# Designing a minibinder against the fibronectin type-III domain of human Usherin

Target, the Usherin fibronectin type-III domain: PPPHLEVQMAPGGFQPTVSLLWTGPLQPNGKVLYYELYRRQIATQPRKSNPVLIYNGSSTSFIDSELLPFTEYEYQVWAVNSAGKAPSSWTWCRTGPA

Starting binder: MSYYKEVLFSPVSEDGKYYRLTMILDGEEKEGFVKKSASKDDLVDLVESVLEENGYKLVASAFSYDEEKDTIKAHVEIVPLN

All structures and outcomes here are computed, not measured in an experiment.

## The first helix and the pairing strand

What does D41E/V76I do to the starting design?

Prediction: Binding is about the same, so the starting design remains the reference, the best design so far and the one each variant is built on. Binder D41, in helix 1, forms a salt bridge with target R94 but lies near the like-charged target E72. E41 keeps neither contact, so the losses may cancel. Position 73's strand 5 neighbour, binder residue 76, has no lasting target contact as valine or isoleucine. Elsewhere, binder E67 gains a hydrogen bond to target S89.

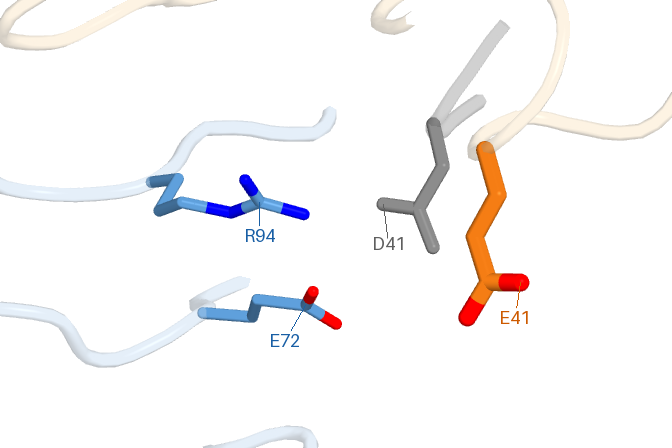
D41E beside target E72 and R94, with the old side chain gray, the new one orange and target residues blue. Each close-up shows one of several predicted models, with close polar atoms joined by dashes; only those that persist from model to model count as bonds in the text.

How does S64F in strand 4 fare?

Prediction: The variant is expected to bind worse. Binder S64 rests against target E6 and hydrogen-bonds to the backbone of target V7. With phenylalanine, the binder cannot be placed reliably. The ring has no hydroxyl and is probably too large for a spot so near the target's backbone.

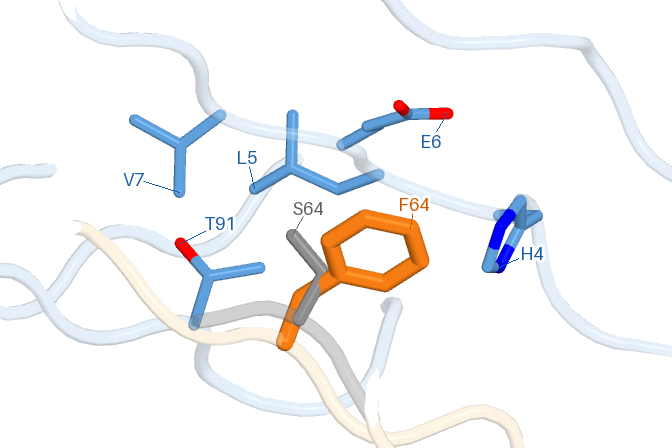
S64F laid onto the reference pose, with target H4, L5, E6, V7 and T91.

What about A60W/S61D, earlier in the same strand?

Prediction: Modelled binding is worse. Binder A60 lies against target M9 and T95, while binder S61 pairs backbone to backbone with target R94. The variant has no dependable bound structure. Tryptophan may crowd the site, or aspartate may disturb the strand pairing, but their effects cannot be separated.

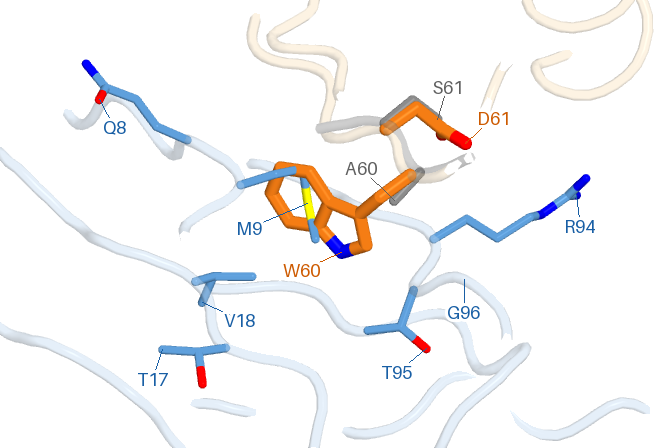
A60W/S61D laid onto the reference pose, with target residues including M9, R94 and T95.

What happens with F63M?

Prediction: Computed binding hardly changes. Binder F63, in strand 4, lies against target W92 and shares a backbone hydrogen bond with it. Methionine, also hydrophobic, does both. The salt bridge from binder D41 to target R94 disappears, as does the packing of binder A62 and H75 against target M9 and E6 respectively, at no evident cost.

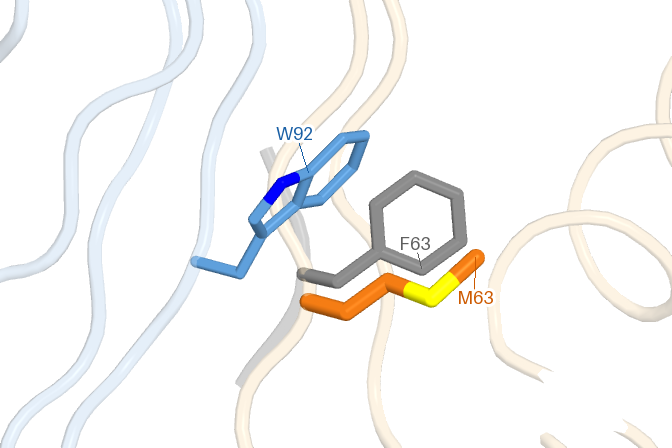
F63M next to target W92.

And F63Y at the same position?

Prediction: This variant is predicted to bind better, and it becomes the reference. Binder Y63 keeps the backbone bond and packing with target W92. Elsewhere, binder E67 gains a hydrogen bond to target S89, binder D41 is no longer near target E72, and binder H75 stops packing against target E6. Tyrosine's polar tip may suit a partly exposed site, but no new contact at position 63 explains the gain.

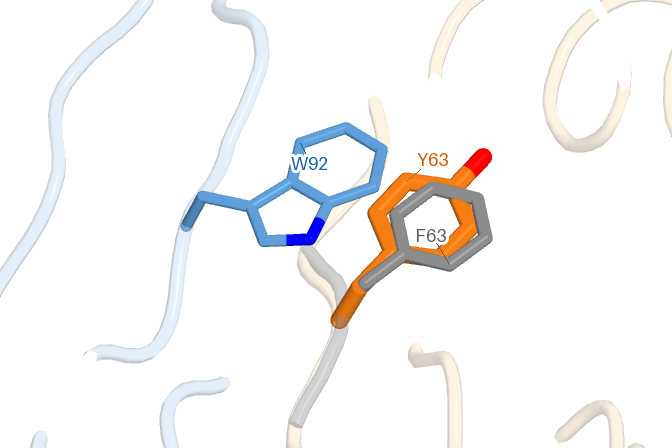
F63Y next to target W92.

## Charges and packing around the strand pair

How does D41E/K73E compare with the reference?

Prediction: It is expected to bind far worse. In the reference, binder D41 forms a salt bridge with target R94, and binder K73, in strand 5, both touches and forms a salt bridge with target E6. No trustworthy pose emerges for the variant. K73E would put acid against acid, and D41E was tolerated alongside V76I, so the charge reversal is the likelier cause, though it is not tested alone.

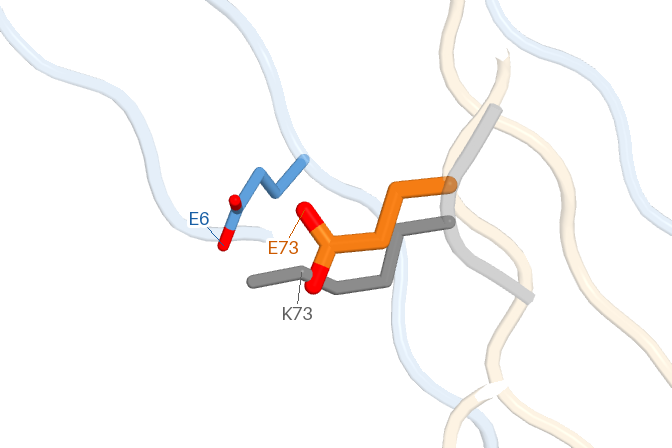
K73E beside target E6.

What is the effect of L43S in helix 1?

Prediction: Binding is modelled as worse. Binder L43 only grazes target W92, and serine makes no persistent contact. Reference contacts nearby also go: the salt bridge from binder K40 to target E72, and the packing of binder V44 against target R94. Binder D41 again lies near target E72. Leucine may help position the helix for its neighbours.

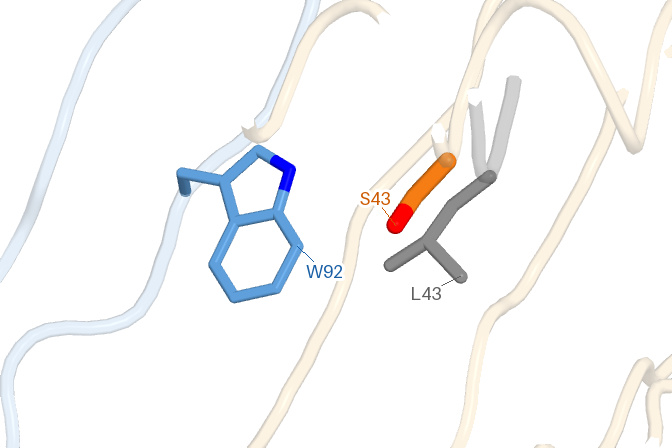
L43S near target W92.

How does the neighbouring edit V44L turn out?

Prediction: The variant is computed to bind worse. Binder V44 touches target W92 and R94, whereas leucine touches only R94. That arginine trades its salt bridge from binder D41 to binder E48, and D41 sits near target E72. The compact valine seems to fit this space better.

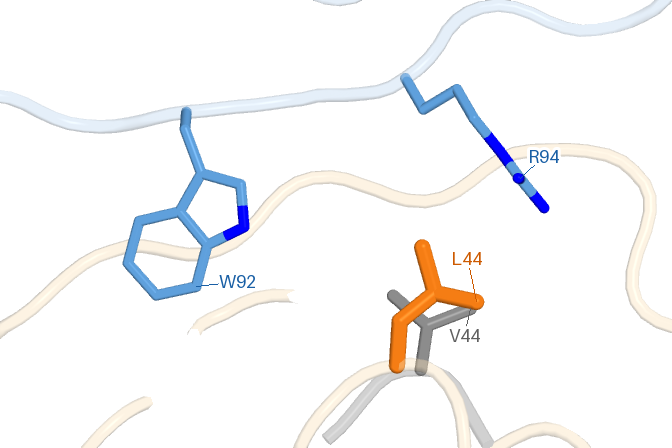
V44L with target W92 and R94.

What follows from L43Y/A62V?

Prediction: Far worse binding is expected. Binder A62, in strand 4, nestles among target V7, Q8, M9 and C93, while binder L43 just brushes target W92. The variant's placement is uncertain. A branched valine could overfill alanine's niche, although the larger tyrosine may contribute too.

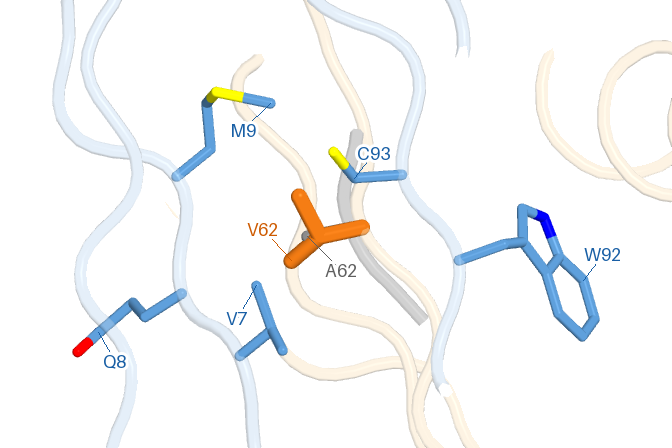
A62V among target V7, Q8, M9, W92 and C93.

What does A62S do on its own?

Prediction: It is predicted to bind worse. Binder S62 adds a hydrogen bond to the backbone of target V7 and still touches V7 and C93, but loses target Q8 and M9. Binder K40 also loses its salt bridge to target E72. The new bond apparently does not repay the lost packing and the cost of enclosing a polar group.

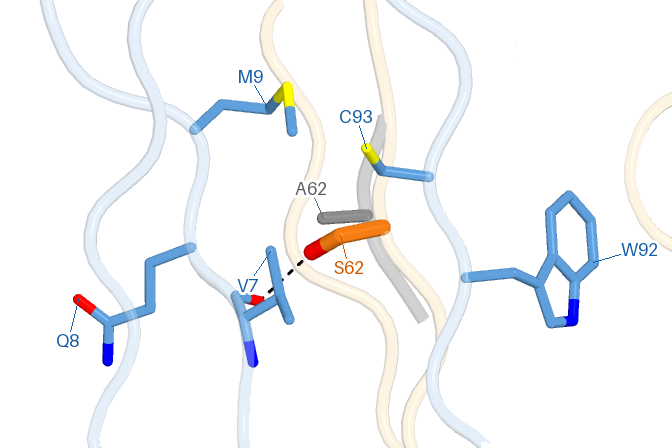
A62S among target V7, Q8, M9, W92 and C93.

Back in helix 1, what about K40G?

Prediction: Computed binding is far worse. Binder K40 forms salt bridges with target E72 and E74 and lies against target W92, a role suited to lysine's charged tip and hydrocarbon stem. Glycine offers neither and may also loosen the helix. No reliable complex is obtained.

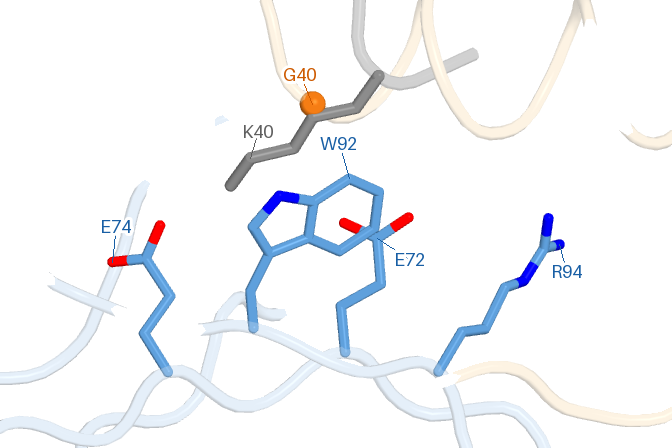
K40G with target E72, E74, W92 and R94.

## The strands facing target E6

How does the binder edit E6N fare?

Prediction: The variant is expected to bind better, and E6N joins F63Y in the reference. Binder E6, in strand 1, sits close to the target's own E6, a meeting of like charges. Neutral N6 makes no stable target contact, so the gain probably comes from removing repulsion.

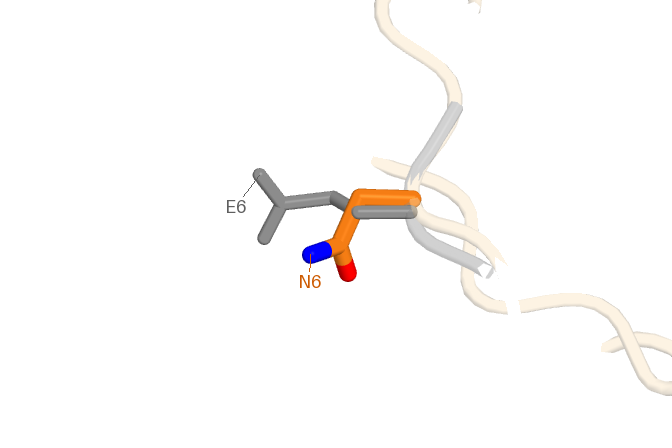
E6N on the binder, with no target residue near enough to draw.

What happens with Y65P/K73R?

Prediction: Modelled binding is far better, and both edits are carried into the reference. Binder Y65, in strand 4, only skims target H4 and S89, whereas proline settles against target T91. Binder R73 keeps lysine's packing and salt bridge with target E6, and binder H75 stops packing against target M9. Proline may fit more snugly and stiffen the backbone, and arginine may engage the acid better, but neither edit can be credited alone.

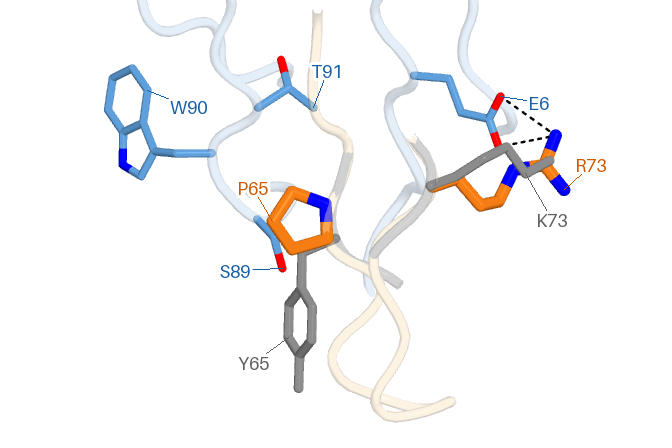
Y65P/K73R with target E6, S89, W90 and T91.

## Along strand 4

What does the reversal Y63F do in this reference?

Prediction: It is predicted to bind worse. Binder F63 retains the backbone bond and packing with target W92, and binder H75 regains its packing against target M9. The contacts do not explain the drop, but it agrees with F63Y in favoring tyrosine.

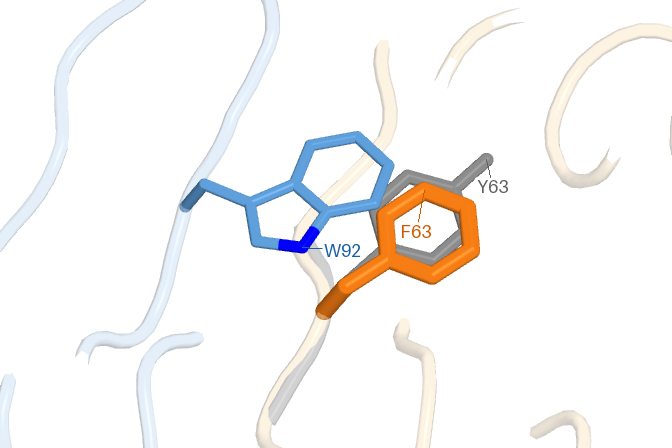
Y63F beside target W92.

And Y63M?

Prediction: Far worse binding is computed. Binder M63 keeps both kinds of contact with target W92, and binder H75 again lies against target M9. However, binder K40 loses its bridge to target E72, binder V44 leaves target R94, and binder D41 nears target E72. Tyrosine may help hold the helix contacts in place. Methionine matched phenylalanine in the starting design, so its cost seems to depend on the surrounding sequence.

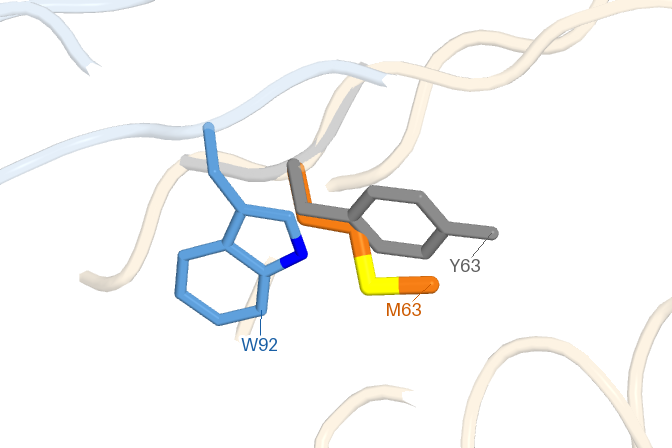
Y63M beside target W92.

How does V59M compare?

Prediction: This variant is expected to bind worse. Either side chain at binder position 59 touches target P97. Binder Y4 loses target P11, and the salt bridges from binder K40 to target E72 and binder D41 to target R94 break, with D41 now near E72. In exchange, binder L43 meets target W92 and binder E48 bridges to target R94. The longer side chain may shift the whole interface unfavorably.

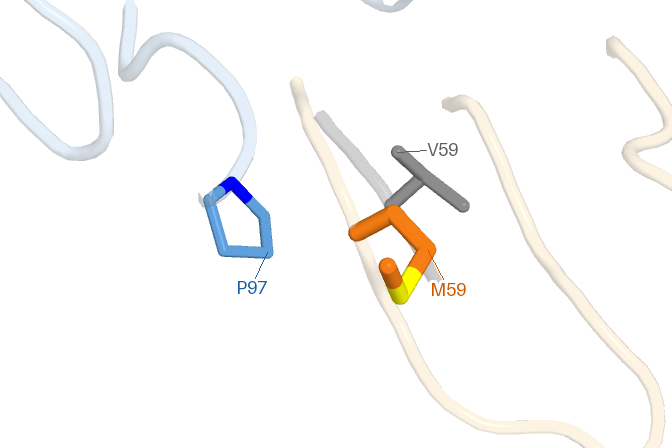
V59M beside target P97.

What is the effect of Y63L?

Prediction: Modelled binding is worse. Binder L63 preserves the backbone bond and packing with target W92, and binder H75 regains packing against target M9. Binder K40 loses target E72, binder V44 loses target R94, and binder A62 loses target Q8. As with methionine, touching W92 does not appear sufficient to preserve the surrounding contacts.

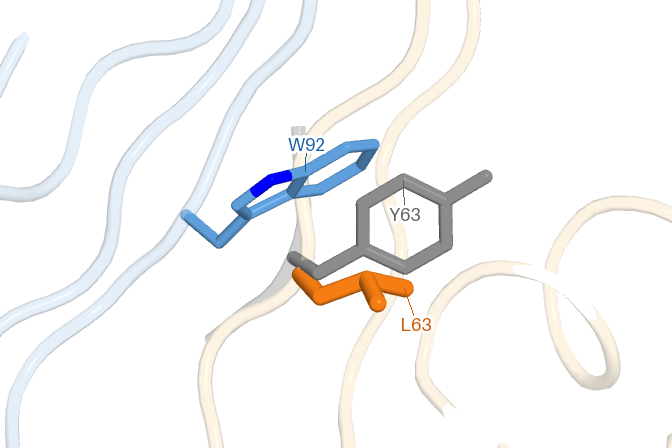
Y63L beside target W92.

What does D66N change?

Prediction: Expected binding is much the same, and the reference keeps D66. Aspartate and the similarly shaped asparagine both rest against target H4, suggesting that charge matters little at this binder position.

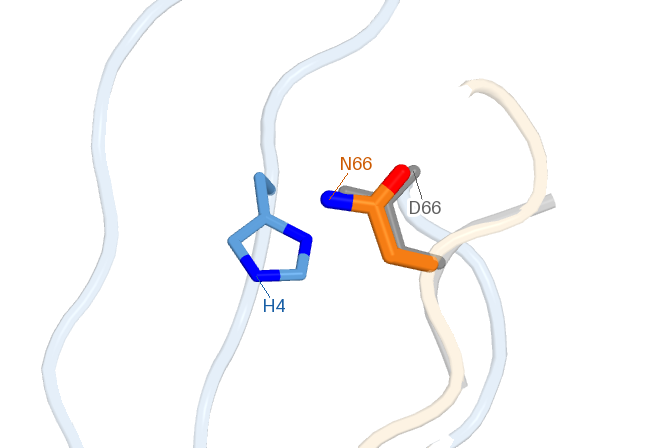
D66N beside target H4.

## The interface as a whole

The best design carries E6N/F63Y/Y65P/K73R. It is predicted to bind far better than the start, and its interface is modelled with confidence.

Final binder: MSYYKNVLFSPVSEDGKYYRLTMILDGEEKEGFVKKSASKDDLVDLVESVLEENGYKLVASAYSPDEEKDTIRAHVEIVPLN

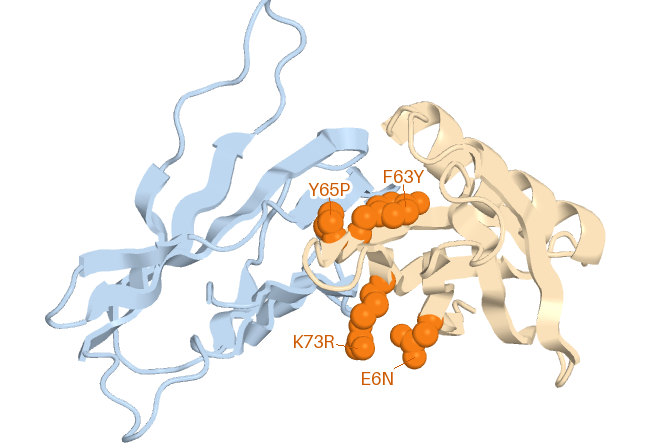
The final complex, with the target pale blue, the binder pale orange and side chains that differ from the start as orange spheres.

What does this target want from a binder?

The predictions favor a strand that pairs with the target's backbone, binder S61 with target R94 and binder Y63 with target W92. Small side chains line it: binder A60 against target M9 and T95, binder A62 between target V7 and C93, and binder S64 beside target E6 and V7. Tyrosine is the best residue tried at binder position 63, and valine is preferred to methionine at 59. Binder P65, against target T91, is favored together with R73.

Around the strand, the predictions favor complementary charges: binder K40 facing target E72 and E74, a positive residue at binder position 73 facing target E6, and a neutral one at binder position 6. In helix 1, they favor keeping the hydrophobic L43 and compact V44 near target W92. Binder positions 41, 66 and 76 appear to tolerate conservative edits.

They argue against acids near target E6, stripping the side chain from binder K40, and serine at binder position 62. Bulk is disfavored at binder position 64, and probably at 60 and 62, where tryptophan and valine are tested only alongside other edits.